Biochemist: The target is a DNA repair protein from Hyphomicrobiales, possibly just one domain of it: MKHEGYIAEVSYEDGDALMNGVVVNARGTLHFAGRDIDDLRRAFAETIDDYREWCKDRGVEPEKPYSGTLSLRIPPELHKRVAEQAAKAGESINQFIAARLADVA

The starting nanobody, numbered sequentially rather than by an antibody scheme, is: QVQLVESGGGLVQPGGRLRLSCAASGFPFRGNAIQWYRQSPGTERELVAAIQFGGRSTDYGDSVKGRFTISRDNAKTTVYLEMNSLKPEDTATYYCSAFVGYEEYWGRGTQVTVSS

Predicted starting complex, target first:
Amino acid sequence: MKHEGYIAEVSYEDGDALMNGVVVNARGTLHFAGRDIDDLRRAFAETIDDYREWCKDRGVEPEKPYSGTLSLRIPPELHKRVAEQAAKAGESINQFIAARLADVA
Amino acid sequence: QVQLVESGGGLVQPGGRLRLSCAASGFPFRGNAIQWYRQSPGTERELVAAIQFGGRSTDYGDSVKGRFTISRDNAKTTVYLEMNSLKPEDTATYYCSAFVGYEEYWGRGTQVTVSS
């Protein structure tokens, strides 16, 4: 679920009264809840907007969403080995690296 | 450390009113939805009310709609439950809860008893 660059993970456990959303691409925790998906979408948008307004009123910088884009500088020999391994897996170098980062994160 | 502390429970006659408080600490109170649940012995825990960070979006359990009002004061890091027109069926232990990250936290609860 996405809103203004923020990405939220949605969860619901059997027996829960509410569906839950947690923002996953910011340093702090933002949580919201709703009875159904439409309520949850509205709660998400309102939570982000109210959080930003709250920060603005207090002169505090809101936690920024991580874009998912980064730059790496690695040794040329490692670069070659990673490219070779990605080709063996039938993946782009970005796909291969992202999958391995997901394994260790 | 995350703490949620309920207060304001007690014994009240049918038709009476109470105000419960949930004082929150140990997490960024800003940006978290807060919920009230209740449980009687031998029953499952039920949602009473929920409020989003900004206070604009609220939800209520069907059995309390129109009688209970949830509100929050972010400056005091406190959520309130105003309970009006109380009935014997409202007798329960009342808990507040919040998610911080992926973990759900609960207070110790406050007892509300409605009897003549």

Structural biologist: Every structure and binding outcome here comes from computation, not measurement.

Biochemist: The first mutant is P28I, in the binder's CDR1. The starting design has no reliable pose, so we can't say what the proline touches. Should I expect a boost in binding?

Structural biologist: Yes, a boost is predicted, and this becomes the baseline, the best design so far. I28 makes no consistent contact with the target, so the effect may be indirect. Removing proline's rigid ring could let the loop settle differently.

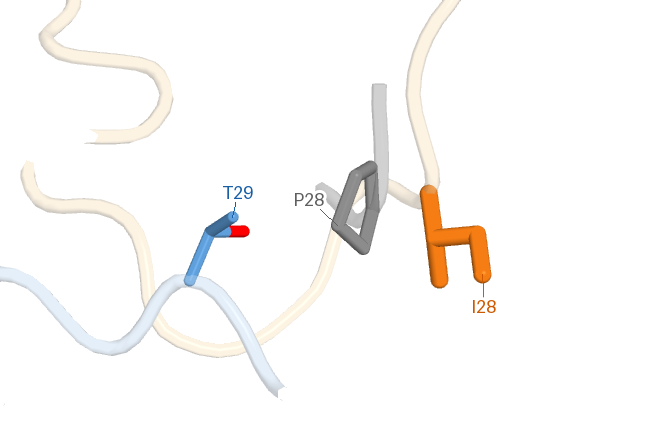
P28I near target T29, with the old side chain in gray, the new one in orange and target residues in blue. The close-ups each come from a single predicted structure, whose polar contacts are dashed; the description keeps to bonds found in a majority of the models.

Biochemist: In CDR2, the binder's F53 rests against D50, Y51 and W54 on a target helix. Would F53I compromise the hold?

Structural biologist: Yes, severely, by prediction, and the model can no longer place the binder with confidence. Isoleucine is hydrophobic too, but probably can't replace a flat ring beside two aromatic residues. F53 stays.

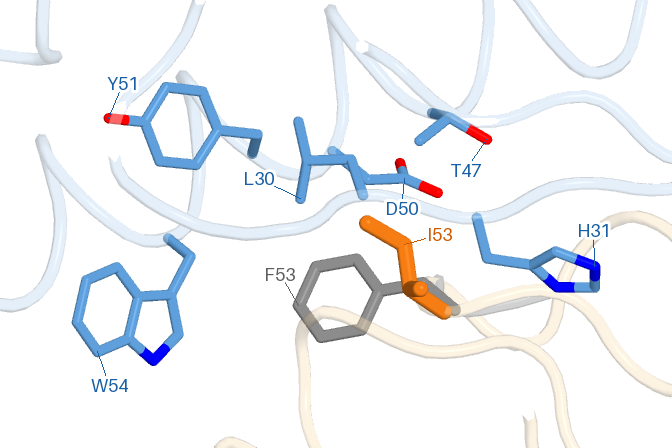
F53I with target L30, H31, T47, D50, Y51 and W54.

Biochemist: Take A33G with G54Y. In CDR1, A33 hydrogen-bonds through its backbone to target H31 and packs against target F32, both on a strand. In CDR2, G54 grazes target D50. Harmful or helpful?

Structural biologist: Very harmful, the prediction suggests, with no dependable pose left. Glycine might loosen the backbone that meets the strand, or tyrosine might crowd the helix. I can't separate the two, and neither is kept.

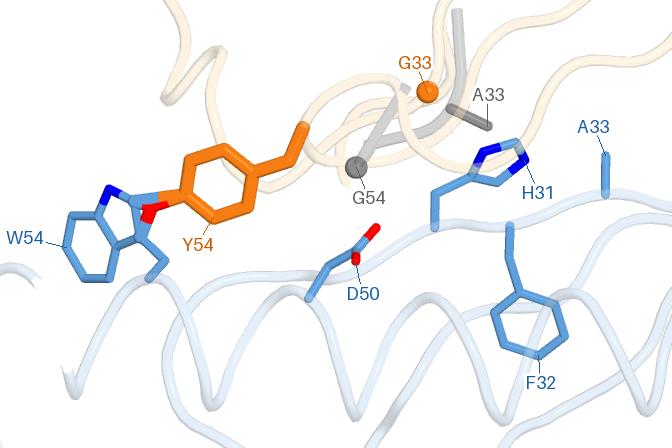
A33G and G54Y with target H31, F32, A33, D50 and W54.

Biochemist: Does A33R alone, at that same contact with target H31 and F32, give stronger binding than the baseline?

Structural biologist: No, predicted binding weakens, and the pose becomes uncertain. A long, charged side chain plausibly doesn't fit where the binder's backbone approaches the strand so closely. Alanine remains.

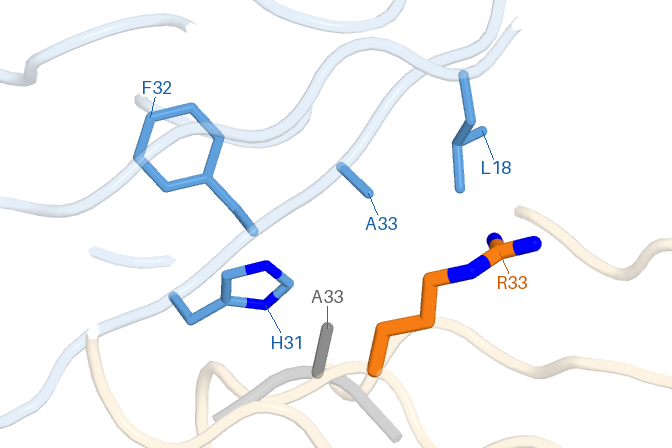
A33R with target L18, H31, F32 and A33.

Biochemist: D59 in CDR2 forms a salt bridge with R35 in a target loop, though it also lies near the target's negative D39. G101 in CDR3 just brushes target V22 and T29. Suppose I say D59K with G101M would impair recognition. True?

Structural biologist: True, the model has recognition badly impaired and finds no convincing pose. Lysine would put a positive charge beside R35, and methionine adds bulk where there may be little room. Either could be responsible, and both are dropped.

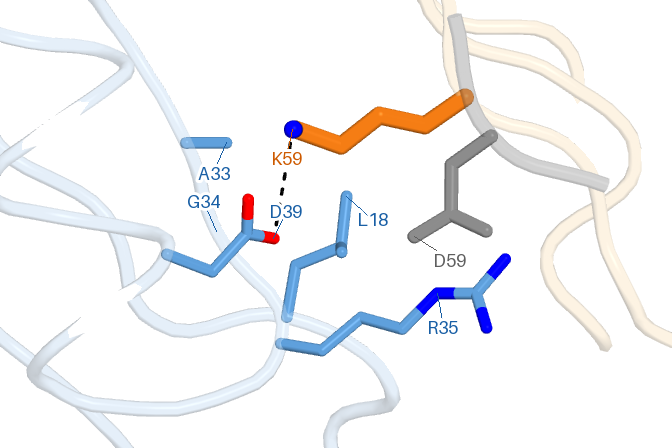
D59K with target L18, A33, G34, R35 and D39.

Biochemist: In CDR3, Y102 hydrogen-bonds to and leans on E9, in a target strand. What's the verdict on Y102W?

Structural biologist: Beneficial, as modelled, so it joins P28I in the baseline. Tryptophan keeps the E9 bond and spreads onto target S11, N20, G21 and V22. Its larger ring probably covers this sheet surface better, with target G21 offering no side chain to obstruct it. Elsewhere, binder A33 gains a backbone-to-backbone bond with target H31, and binder Q52 packs against target A43.

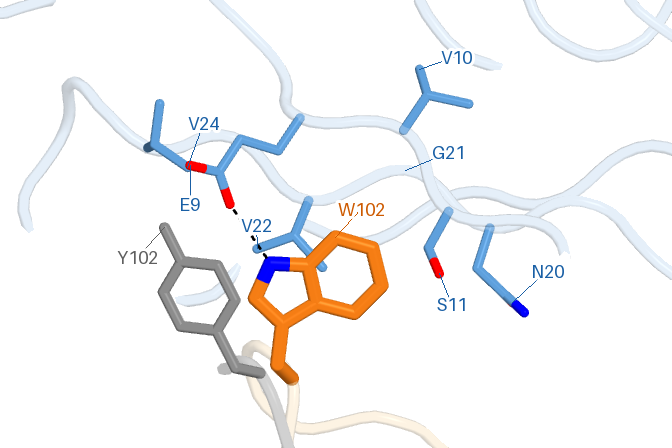
Y102W with target E9, V10, S11, N20, G21, V22 and V24.

Biochemist: Now N32Y with W102Y. N32, in CDR1, hydrogen-bonds to the backbone of target T29, and W102 covers the patch you just described. Should I expect a boost?

Structural biologist: No, expect a decline. Y32 only skims target H31, and Y102 shifts to target V24 without the E9 bond. Binder R30 also leaves target W54 and packs against G28 and E63. Undoing the tryptophan probably costs something, but I can't apportion the loss. The baseline stands.

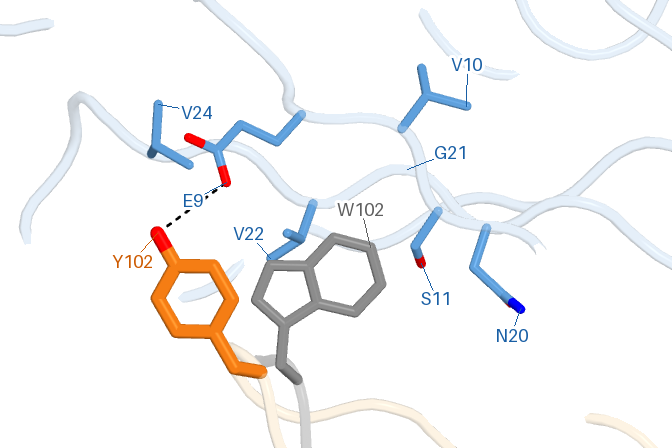
W102Y, made alongside N32Y, with target E9, V10, S11, N20, G21, V22 and V24.

Biochemist: Back to binder G101, with its light touch on target V22 and T29. Would G101D compromise the hold?

Structural biologist: Yes, likely by a wide margin. Aspartate does hydrogen-bond to target T29, but binder V100 loses its packing there, and W102 loses both its bond to target E9 and its contact with N20. A side chain here seems to displace the loop, so the new bond comes at its neighbors' expense. We keep glycine.

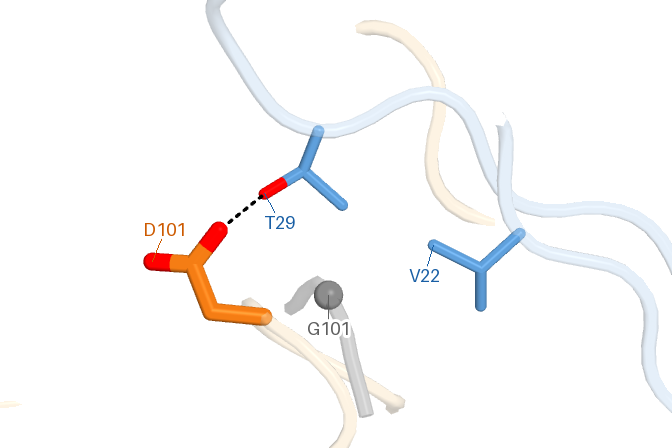
G101D with target V22 and T29.

Biochemist: S57 in CDR2 hydrogen-bonds to E46 on the target helix. Is S57R harmful or helpful?

Structural biologist: Neither, apparently: predicted binding is about the same. Arginine forms salt bridges with target D39 and E46 and lies along R42, A43 and E46. Binder Q52 gains contact with target A33, while binder A33 loses target F32. Repulsion from R42 and the cost of ordering a flexible side chain may cancel the gains. Serine stays.

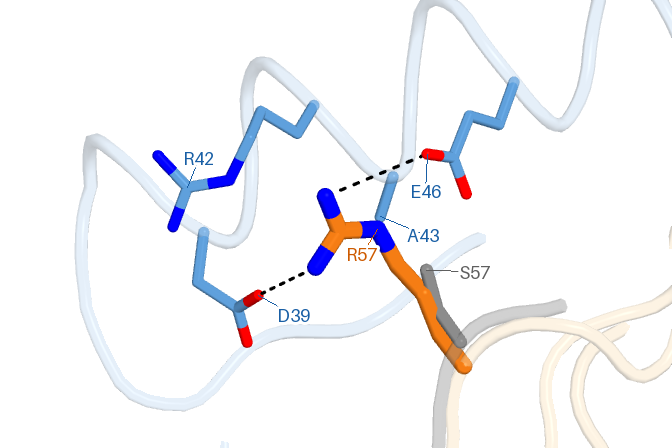
S57R with target D39, R42, A43 and E46.

Biochemist: F99 in CDR3 sits against target N20 and H31. Does F99W bring stronger binding?

Structural biologist: No, computed binding roughly matches the baseline, which is unchanged. W99 keeps both contacts and adds target S11, but binder W102 loses its bond to target E9 and its packing on N20 and G21. The two big rings may be competing for one surface.

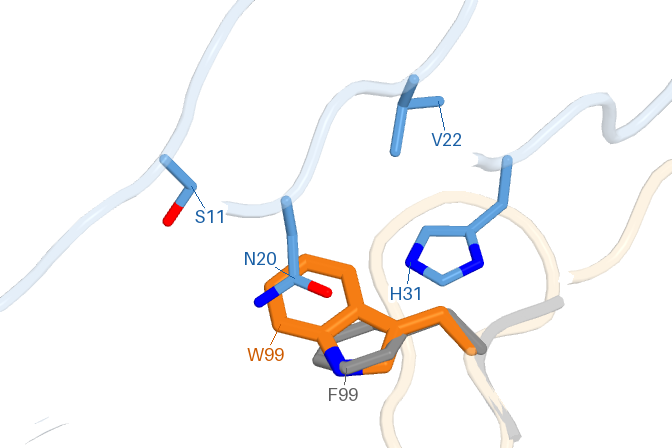
F99W with target S11, N20, V22 and H31.

Biochemist: This mutant pairs N32Q with W102Y, starting again from N32 bonded to the target's T29 backbone and W102 lying on the sheet. It would impair recognition. True?

Structural biologist: True, according to the prediction, so neither edit is retained. Glutamine keeps the backbone bond and adds another to T29, but Y102 touches only target V22 and V24, without the E9 bond. That lost coverage is a plausible cause, though glutamine's own effect isn't isolated.

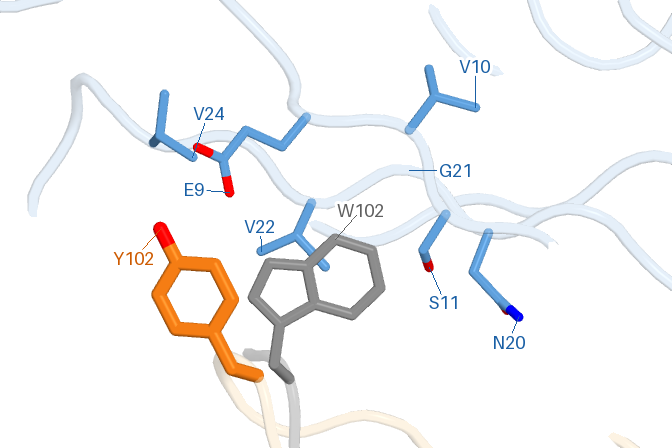
W102Y, made alongside N32Q, with target E9, V10, S11, N20, G21, V22 and V24.

Biochemist: In CDR1, R30 packs against target Y51 and W54 and forms a salt bridge with E63. G31 makes a backbone-to-backbone bond with target H31. Verdict on R30S with G31F?

Structural biologist: Strongly beneficial in the prediction, and both enter the baseline. S30 hardly touches target T29, while F31 packs against target L30, Y51 and W54 and pairs its backbone with T29 as well as H31. Binder F29 also gains a backbone bond to T29 and contact with W54, and N32 now rests on target H31. Binder F53 gives up Y51 and W54, and binder A33 loses target F32.

My reading is that phenylalanine fills a hydrophobic site between strand and helix while CDR1 aligns along the strand. Serine may make room for that, so neither edit gets sole credit.

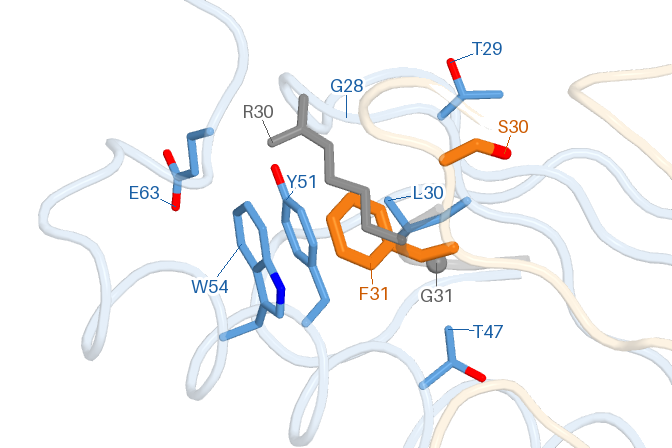
R30S and G31F with target G28, T29, L30, T47, Y51, W54 and E63.

Biochemist: Binder W102 now bonds to target E9 and covers E9 through S11 and N20 through V22. Should I expect W102Y by itself to boost binding?

Structural biologist: No, expect a steep decline. Tyrosine still bonds to E9 but packs only against V22. With the edit isolated, this suggests the breadth of the ring matters beyond the hydrogen bond. Tryptophan stays.

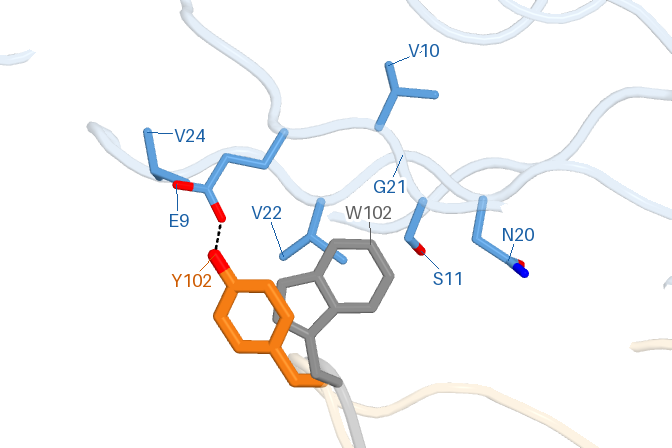
W102Y with target E9, V10, S11, N20, G21, V22 and V24.

Biochemist: And N32Y alone, now that binder N32 rests on target H31? Would it compromise the hold?

Structural biologist: Yes, the predicted hold is much weaker, and no pose is trustworthy. Position 32 lies between two residues that bond to the target's backbone, so a bulky ring could disturb that pairing. Asparagine is kept.

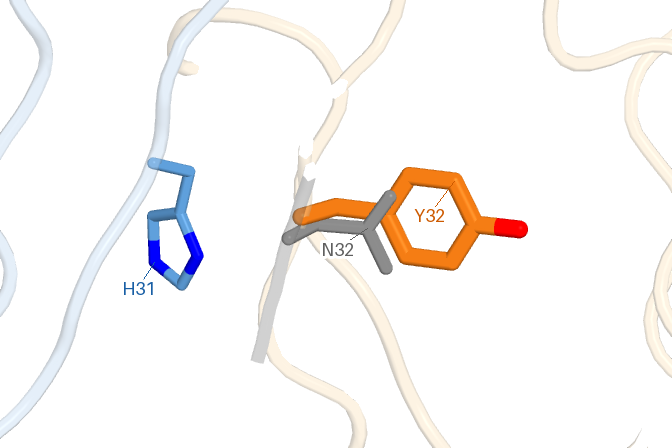
N32Y with target H31.

Biochemist: In this baseline, binder F53 packs only against target D50. Is F53A harmful or helpful?

Structural biologist: Very harmful, judging by the model. Alanine makes no lasting contact. Binder F29 and F31 lose their backbone bonds to target T29, and F29 leaves W54. New contacts from binder F31 to target G28, G54 to D50 and G101 to T29 evidently don't compensate. The ring may brace CDR1, which would fit the isoleucine result too. F53 remains.

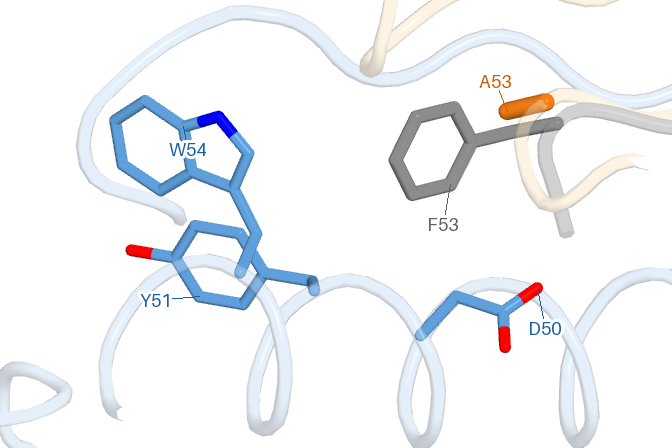
F53A with target D50, Y51 and W54.

Biochemist: Binder G101 still only grazes target V22 and T29. Does G101E give stronger binding than the baseline?

Structural biologist: No, predicted binding weakens sharply, and the edit is discarded. Glutamate packs against target T29, and binder F53 regains target W54, but W102 loses its E9 bond and binder A33 its backbone pairing with target H31. As with aspartate, and possibly methionine, the position seems to need glycine's small size or flexibility.

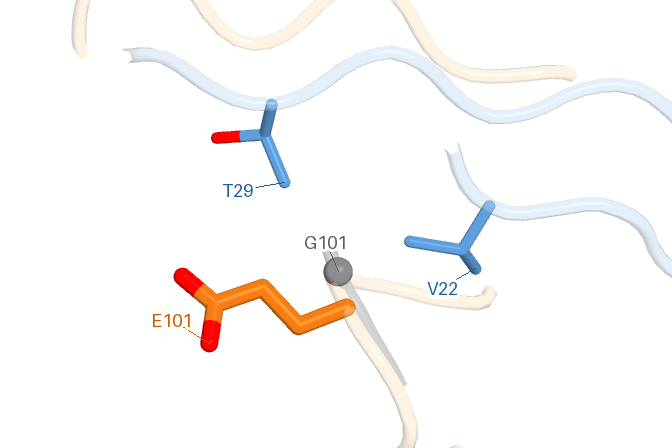
G101E with target V22 and T29.

Biochemist: Which design comes out best overall?

Structural biologist: The one carrying P28I, R30S, G31F and Y102W. It has a confidently modelled interface and is predicted to bind far better than the start: QVQLVESGGGLVQPGGRLRLSCAASGFIFSFNAIQWYRQSPGTERELVAAIQFGGRSTDYGDSVKGRFTISRDNAKTTVYLEMNSLKPEDTATYYCSAFVGWEEYWGRGTQVTVSS

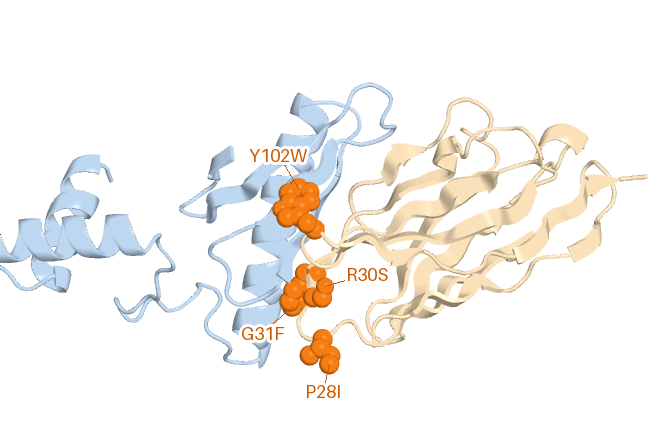
The final complex, with the target in pale blue, the binder in pale orange and side chains that differ from the start as orange spheres.

Biochemist: So what does this target want from a binder?

Structural biologist: The predictions favor a CDR1 that pairs its backbone with target T29 and H31 through binder positions 29, 31 and 33. Phenylalanines at 29 and 31 cover target Y51 and W54, with serine at 30, asparagine at 32 and alanine at 33 alongside, and isoleucine over proline at 28. They also favor phenylalanine at 53 against target D50, and tryptophan at 102 across the sheet near E9, next to glycine at 101.

Around that core, binder F99 meets target N20 and H31, and Q35 and framework L47 touch target L18. Binder R56, S57 and D59 provide polar partners for target D50, E46 and R35, respectively.

The predictions argue against bulk at 32 or 33, acidic side chains at 101 and smaller residues at 53 or 102. Reversing the charge at 59 is suspect, though never tried alone. Larger residues at 57 and 99 add contacts without a predicted gain, so judge each new contact by what it displaces.